# Reshaping a nanobody against a PDZ domain-containing protein

The starting design is a nanobody that sits against strands and neighbouring loops of a PDZ domain-containing protein from Acidipila sp. EB88.

Target sequence: MAEFFGVHTRGGLLVTVVNAGSPAANAGLAAGDVIVRASNRPVNSRSALAHAIRIGKGDAIPLAVLRDHREFILTLLPEKRKKF

Starting nanobody: QVQLVESGGGLVQAGGSLRLSCAASGYTSSIDWMGWYRQAPGKERELVAGIDLNIDVTYYADSVKGRFTISRDNAKNTVYLQMNSLKPEDTAVYYCAAQDARRRFTLYWGQGTQVTVSS

This is the structural model for those sequences.
Amino acid sequence: MAEFFGVHTRGGLLVTVVNAGSPAANAGLAAGDVIVRASNRPVNSRSALAHAIRIGKGDAIPLAVLRDHREFILTLLPEKRKKF
Amino acid sequence: QVQLVESGGGLVQAGGSLRLSCAASGYTSSIDWMGWYRQAPGKERELVAGIDLNIDVTYYADSVKGRFTISRDNAKNTVYLQMNSLKPEDTAVYYCAAQDARRRFTLYWGQGTQVTVSS
Repeated sequence: MAEFFGVHTRGGLLVTVVNAGSPAANAGLAAGDVIVRASNRPVNSRSALAHAIRIGKGDAIPLAVLRDHREFILTLLPEKRKKF
Repeated sequence: QVQLVESGGGLVQAGGSLRLSCAASGYTSSIDWMGWYRQAPGKERELVAGIDLNIDVTYYADSVKGRFTISRDNAKNTVYLQMNSLKPEDTAVYYCAAQDARRRFTLYWGQGTQVTVSS
């Protein structure tokens, strides 16, 4: 299951659904949020976010998020590599 | 309201070290994230290092990994940035930022402290 669903917009990646128990939910992401940056990189697509996560190699990713016209930081913990 | 006071900037030769401090004061009981940004002339402000104070997880920009360390004093809402093996490209104004959990949409900023690394 994807950790959230989002659509490309001119201003960033609009979050449309956040699955309960996902890394996105644990970070505090909510439907209606717009992700504008990840790890100092502008993002406006799921592929751009996935790229930032790959570059981070599983480490925590600071997301810059717009909610109610204000930008703030959420810490995304990607799921770690499978232990088994 | 939260006030942030940075200290520790200055002029240093390449290869040297500096330690920046950022003390948060005011209504600090619900600060959940603190970080260091920098802005060099002609460049955008970039996040250098951050720490999530609820889960004790750190982030570093690739350009500073292995050289910079963010840490905190749990008792004082103070974070530090230990900067080792400094390079001329680290020259920038360094800003502290803090985020209040009760006002999740509010980032507070310090006034900035200049770091200049001479070659």

All structures and binding outcomes here are predicted, not measured. Numbering runs sequentially along each chain, without an antibody scheme.

The binder's Trp33 in CDR1 and Gln99 in CDR3 rest on target Ile73, with Gln99 hydrogen-bonding to its backbone. In CDR2, Asp52 hydrogen-bonds to target Thr75, Ile55 and Val57 touch target Leu77, and Tyr59 covers target Ser39 and Pro62. Phe105 in CDR3 lies against target Arg67, Arg70 and Phe72.

## Step 1: Tyrosine in place of Phe105

The binder receives tyrosine in place of Phe105, and the predicted outcome for binding is an improvement. The ring keeps its packing, while the added hydroxyl offers a hydrogen bond to target Asp68, a plausible source of the gain. Binder Gln99 also picks up target Phe72. This becomes the running best.

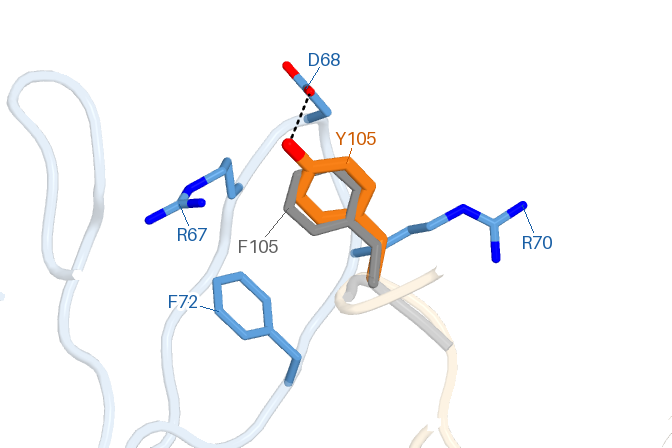
Tyrosine (orange) in place of Phe105 (gray), with target Arg67, Asp68, Arg70 and Phe72 (blue). In every panel, a dashed line is a polar contact in that particular model; some don't hold up in repeat predictions, and the text doesn't count them.

## Step 2: Leucine in place of Gln99

With leucine in place of Gln99, the modelled complex seems far more loosely bound, and no reliable pose emerges. Leucine's side chain cannot reproduce glutamine's hydrogen bond to the backbone of target Ile73, which may explain the loss. Glutamine stays.

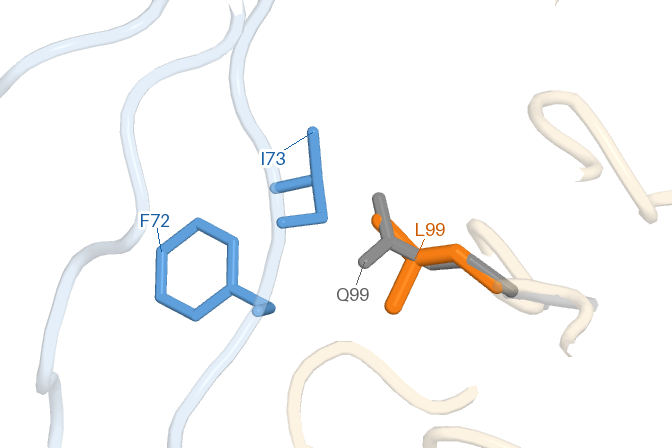
Leucine in place of Gln99, overlaid on the earlier pose beside target Phe72 and Ile73.

## Step 3: Tryptophan in place of Gln99

As a result of tryptophan in place of Gln99, much predicted affinity is lost, and the binder cannot be placed with confidence. Tryptophan can donate a hydrogen bond, but its bulky ring probably cannot approach the target backbone as glutamine does. The substitution is dropped.

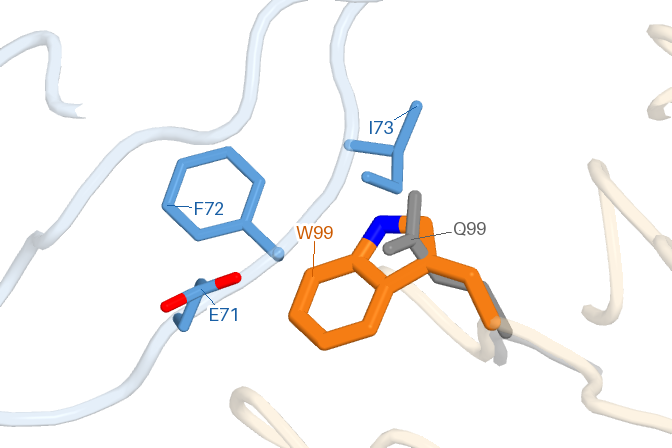
Tryptophan in place of Gln99, overlaid on the earlier pose beside target Glu71, Phe72 and Ile73.

## Step 4: Proline in place of Tyr59

When it comes to proline in place of Tyr59, predicted binding gets worse. Proline still touches target Pro62 but trades target Ser39 for Ala60. It may cover this surface less well than an aromatic ring, or strain the binder's backbone. Tyrosine is retained.

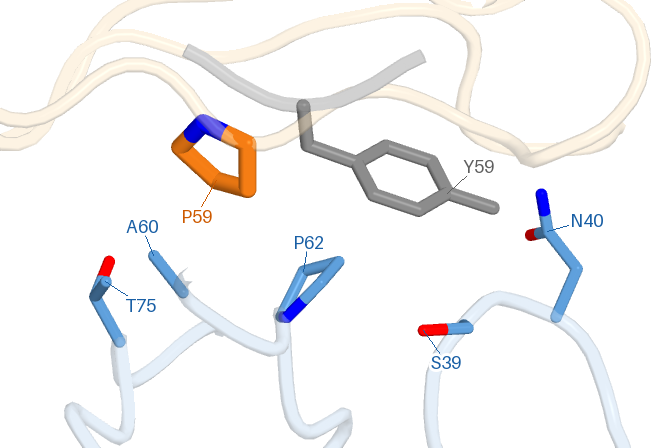
Proline in place of Tyr59, with target Ser39, Ala60 and Pro62.

## Step 5: Substitutions at Asp52, Tyr59, Gln99 and Arg104

Under tyrosine in place of Asp52, threonine in place of Tyr59, valine in place of Gln99 and phenylalanine in place of Arg104, predicted affinity goes down sharply. The pose is uncertain. The side chains that hydrogen-bond to target Thr75 and Ile73 disappear together, so the blame cannot be assigned to one substitution. None is kept.

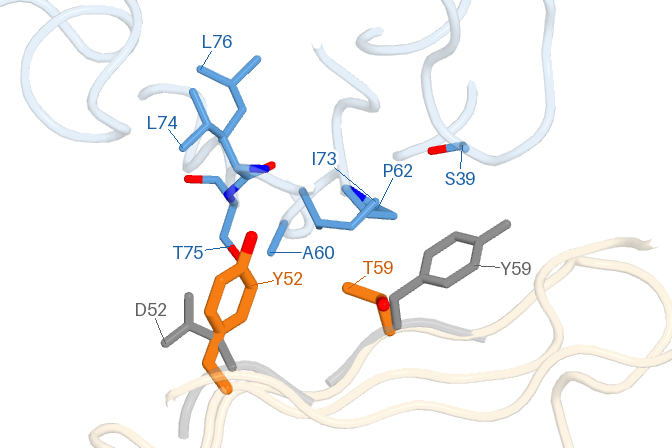
Threonine in place of Tyr59 and tyrosine in place of Asp52, overlaid on the earlier pose near target Ser39, Pro62 and Thr75.

## Step 6: Substitutions at Asp52, Tyr59, Arg104 and Tyr105

The binder takes phenylalanine in place of Asp52, serine in place of Tyr59 and glycine in place of both Arg104 and Tyr105. The predicted outcome is a steep decline, with no dependable pose. Removing the rings that cover target Pro62 and Phe72 could contribute, as could a more flexible CDR3. The running best stands.

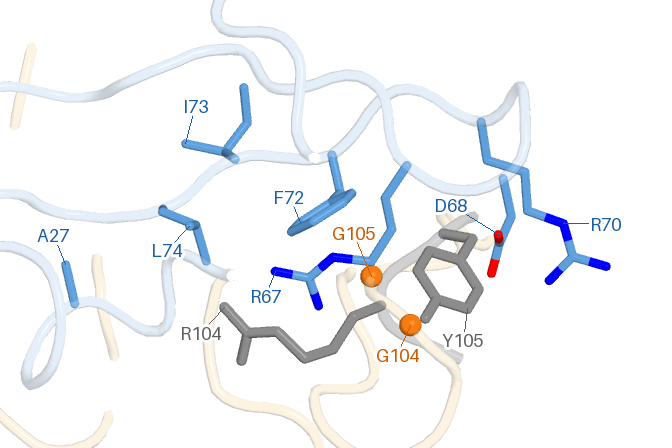
Glycine in place of Tyr105 and Arg104, with target Arg67, Asp68, Arg70 and Phe72.

## Step 7: Tryptophan in place of Tyr59

With tryptophan in place of Tyr59, the modelled complex seems more tightly bound. The larger ring keeps target Ser39 and Pro62, reaches target Asn40, and adds a hydrogen bond to that serine. A broad ring with a polar group appears to suit this partly polar patch. The substitution is carried forward.

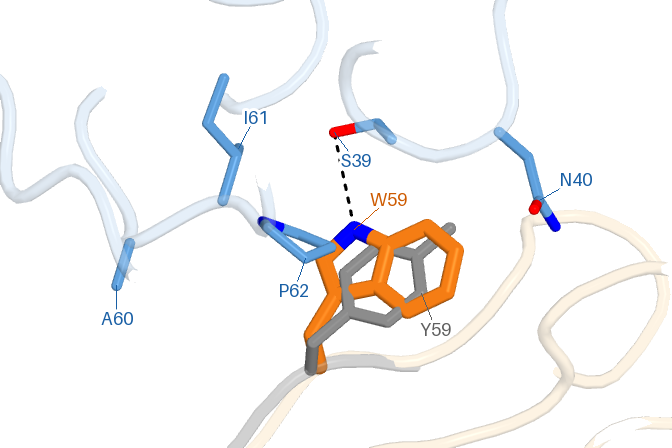
Tryptophan in place of Tyr59, with target Ser39, Asn40 and Pro62.

## Step 8: Glycine in place of Leu107

As a result of glycine in place of Leu107, predicted affinity is essentially neither gained nor lost. This CDR3 leucine only grazes target Glu71, and glycine makes no lasting contact, so little seems to be at stake. Leucine stays.

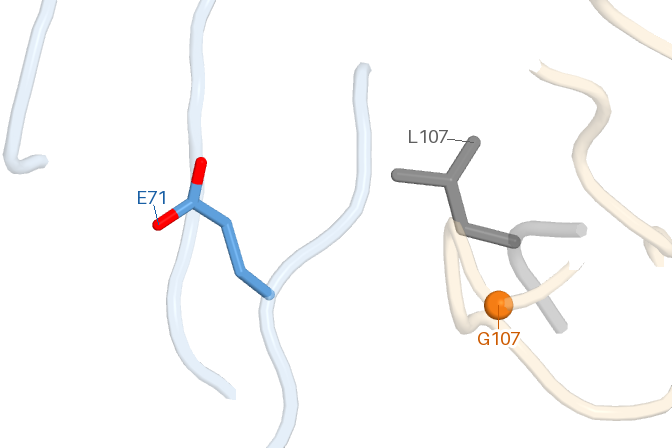
Glycine in place of Leu107, with target Glu71.

## Step 9: Substitutions at Trp33, Asp52, Ile55 and Leu107

For threonine in place of Trp33, glutamine in place of Asp52, tyrosine in place of Ile55 and phenylalanine in place of Leu107, predicted binding gets much worse. No trustworthy pose results, perhaps because the partners of target Ile73, Thr75 and Leu77 all change at once. The set is discarded.

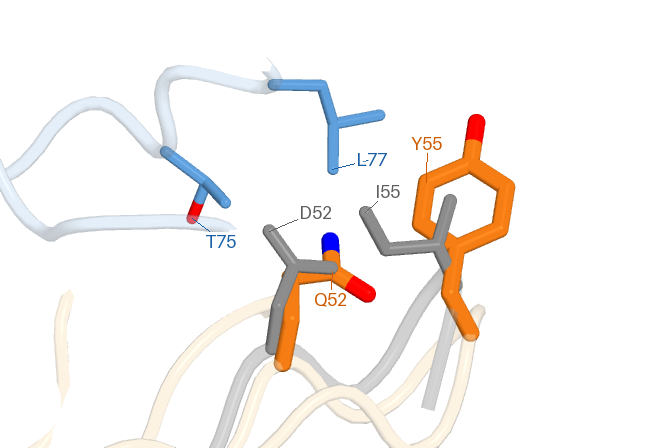
Tyrosine in place of Ile55 and glutamine in place of Asp52, overlaid on the earlier pose near target Thr75 and Leu77.

## Step 10: Substitutions at Ile55, Trp59, Gln99 and Arg104

Under phenylalanine in place of Ile55, asparagine in place of Trp59, isoleucine in place of Gln99 and tyrosine in place of Arg104, predicted affinity drops steeply, leaving the placement unresolved. Losing the ring over target Pro62 and the hydrogen bond to target Ile73 are likely causes, though neither is isolated. Nothing is carried forward.

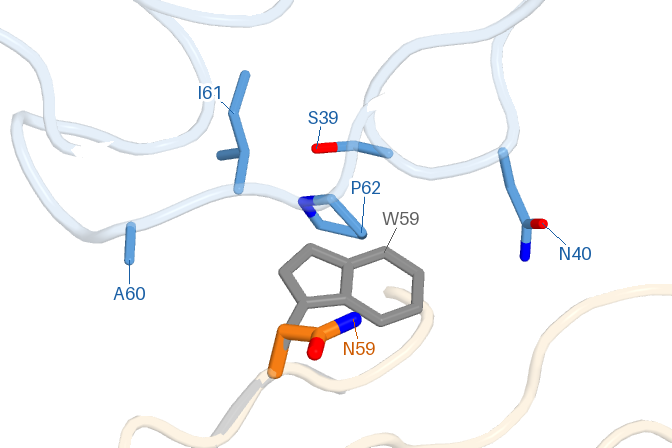
Asparagine in place of Trp59, overlaid on the earlier pose near target Ser39, Asn40 and Pro62.

## Step 11: Tryptophan in place of Gln99, alongside Trp59

The binder, now carrying Trp59, again receives tryptophan in place of Gln99. The predicted outcome is a large decline, without a reliable pose. The improved CDR2 contact apparently cannot make up for glutamine's hold on target Ile73, and the running best is unchanged.

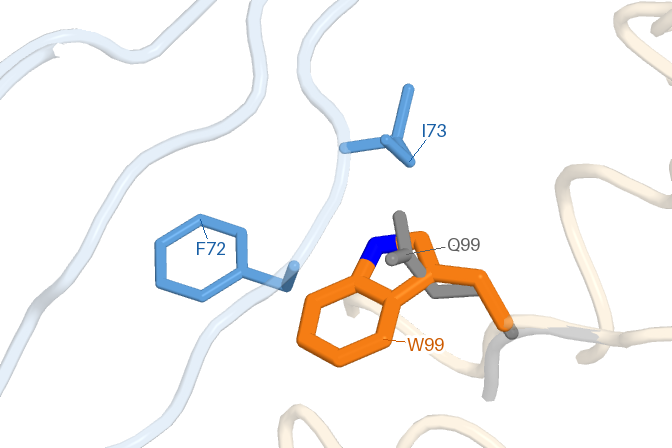
Tryptophan in place of Gln99, overlaid on the earlier pose beside target Phe72 and Ile73.

## Step 12: Aspartate in place of Trp59

With aspartate in place of Trp59, the modelled complex seems much more loosely bound, and its arrangement is uncertain. A short, charged side chain probably cannot cover target Ser39, Asn40 and Pro62, and it is costly to bury. Tryptophan stays.

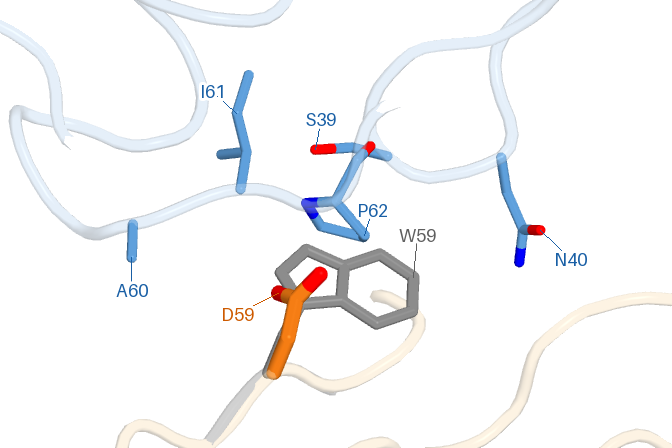
Aspartate in place of Trp59, overlaid on the earlier pose near target Ser39, Asn40 and Pro62.

## Step 13: Proline in place of Tyr105

As a result of proline in place of Tyr105, predicted affinity is gained. By this stage the tyrosine lies on target Phe72 and Leu74 and no longer hydrogen-bonds to target Asp68. Proline keeps target Phe72, which binder Leu107 now also touches. Its rigid ring may hold CDR3 in a favorable shape. This is the new running best.

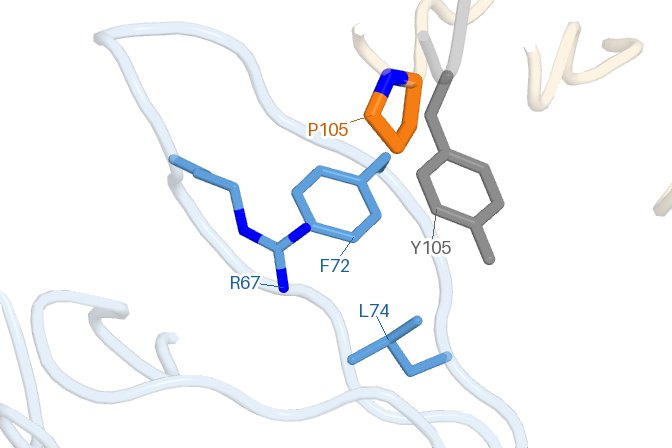
Proline in place of Tyr105, with target Arg67, Phe72 and Leu74.

## Step 14: Asparagine in place of Asp32

When it comes to asparagine in place of Asp32, predicted binding stays about where it was. Neither side chain at this CDR1 position steadily engages the target. Although binder Trp59 regains contact with target Asn40, the substitution is not adopted here.

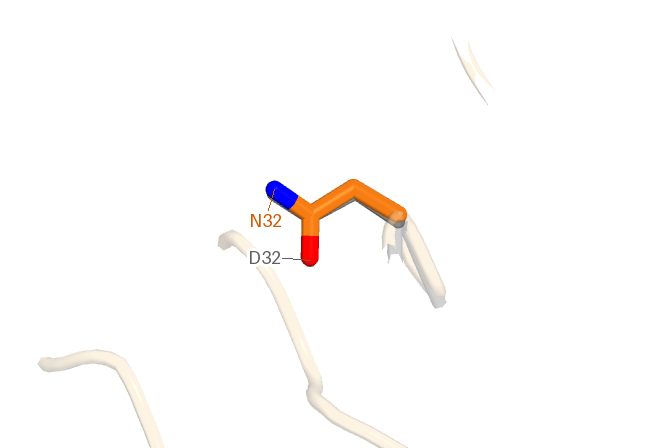
Asparagine in place of Asp32, with no target residue near enough to draw.

## Step 15: Valine in place of Pro105

Under valine in place of Pro105, predicted affinity goes down. Valine also touches target Phe72, but binder Leu107 loses that contact. Since the two residues are similar in size, proline's advantage may lie in its backbone constraint. Proline is retained.

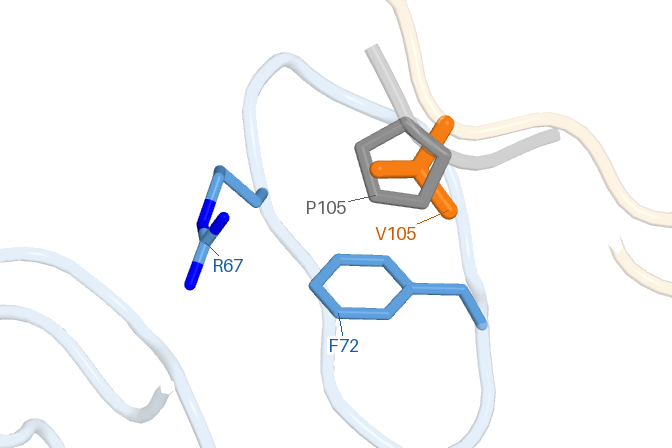
Valine in place of Pro105, with target Arg67 and Phe72.

## Step 16: Substitutions at Asp32, Leu53, Arg103 and Arg104

The binder takes asparagine in place of Asp32, serine in place of Leu53, glutamate in place of Arg103 and leucine in place of Arg104. The predicted outcome is an improvement. Of these positions, only 104 steadily meets the target. Arginine there forms a salt bridge with target Asp68 but sits near the like charge of target Arg70, whereas leucine lies against target Phe72.

Elsewhere, binder Ile55 shifts from target Leu77 to Thr75, binder Val57 gains target Ala60, and binder Trp59 gains target Asn40, while binder Gln99 and Leu107 leave target Phe72. Less repulsion and new nonpolar packing may help, but the credit belongs to the whole set, which is carried forward.

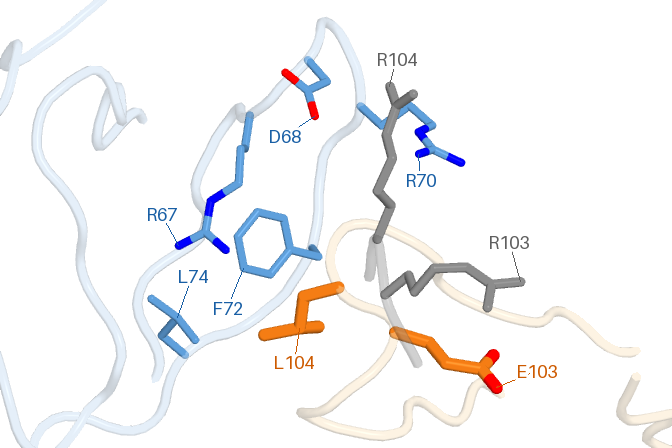
Leucine in place of Arg104 and glutamate in place of Arg103, with target Arg67, Asp68, Arg70 and Phe72.

## Step 17: Substitutions at Trp33, Ile55, Trp59 and Gln99

With arginine in place of Trp33, threonine in place of both Ile55 and Trp59, and valine in place of Gln99, the modelled complex seems far more loosely bound. The binder adopts a different pose. Its Thr55 makes no stable contact, and the other new residues meet target Phe4, Val7 and Leu14. Removing several anchors together probably unseats it, and the set is rejected.

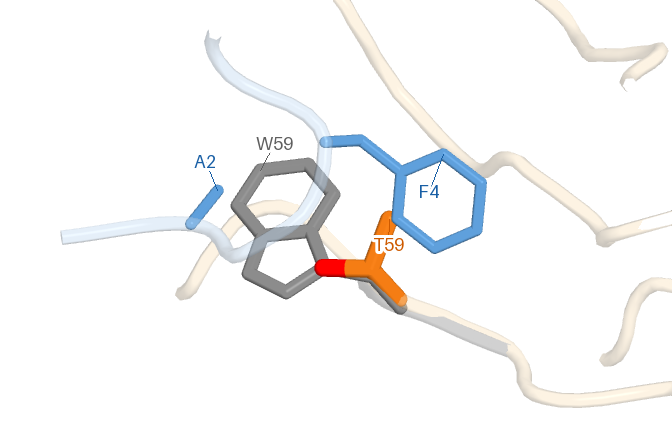
Threonine in place of Trp59, with the old binder overlaid on the new pose near target Ala2 and Phe4.

## The final design

The overall best comes from step 16. It differs from the start by Asn32, Ser53, Trp59, Glu103, Leu104 and Pro105, and is predicted to bind far better, through a confidently modelled interface.

Final nanobody: QVQLVESGGGLVQAGGSLRLSCAASGYTSSINWMGWYRQAPGKERELVAGIDSNIDVTWYADSVKGRFTISRDNAKNTVYLQMNSLKPEDTAVYYCAAQDARELPTLYWGQGTQVTVSS

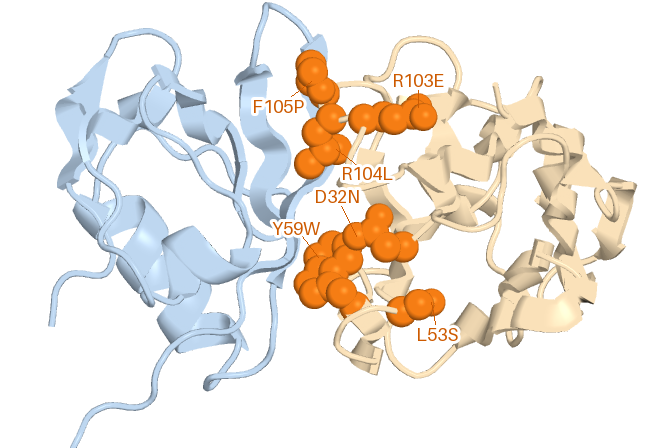
The final complex, with the target pale blue, the binder pale orange and the side chains that differ from the start as orange spheres.

## What this target wants from a binder

The predictions favor glutamine at binder position 99, hydrogen-bonded to the backbone of target Ile73, and a large aromatic at 59, preferably tryptophan, over target Ser39, Asn40 and Pro62. Near target Phe72 and the basic Arg67 and Arg70, they favor proline at binder position 105. They may also favor a less positive CDR3 with leucine at 104, although that evidence comes from a combined step.

Binder Trp33 on target Ile73, and binder Asp52 and Ile55 on target Thr75, seem worth preserving, though none is tested alone. In the final model, binder Leu47 adds a backbone hydrogen bond to target Asn40, binder Asp62 a salt bridge to target Arg41, and binder Thr106 a hydrogen bond to target Arg70.

In the binder, the predictions disfavor nonpolar or bulky residues at 99, proline or aspartate at 59, valine in place of Pro105, and replacing several anchoring side chains at once.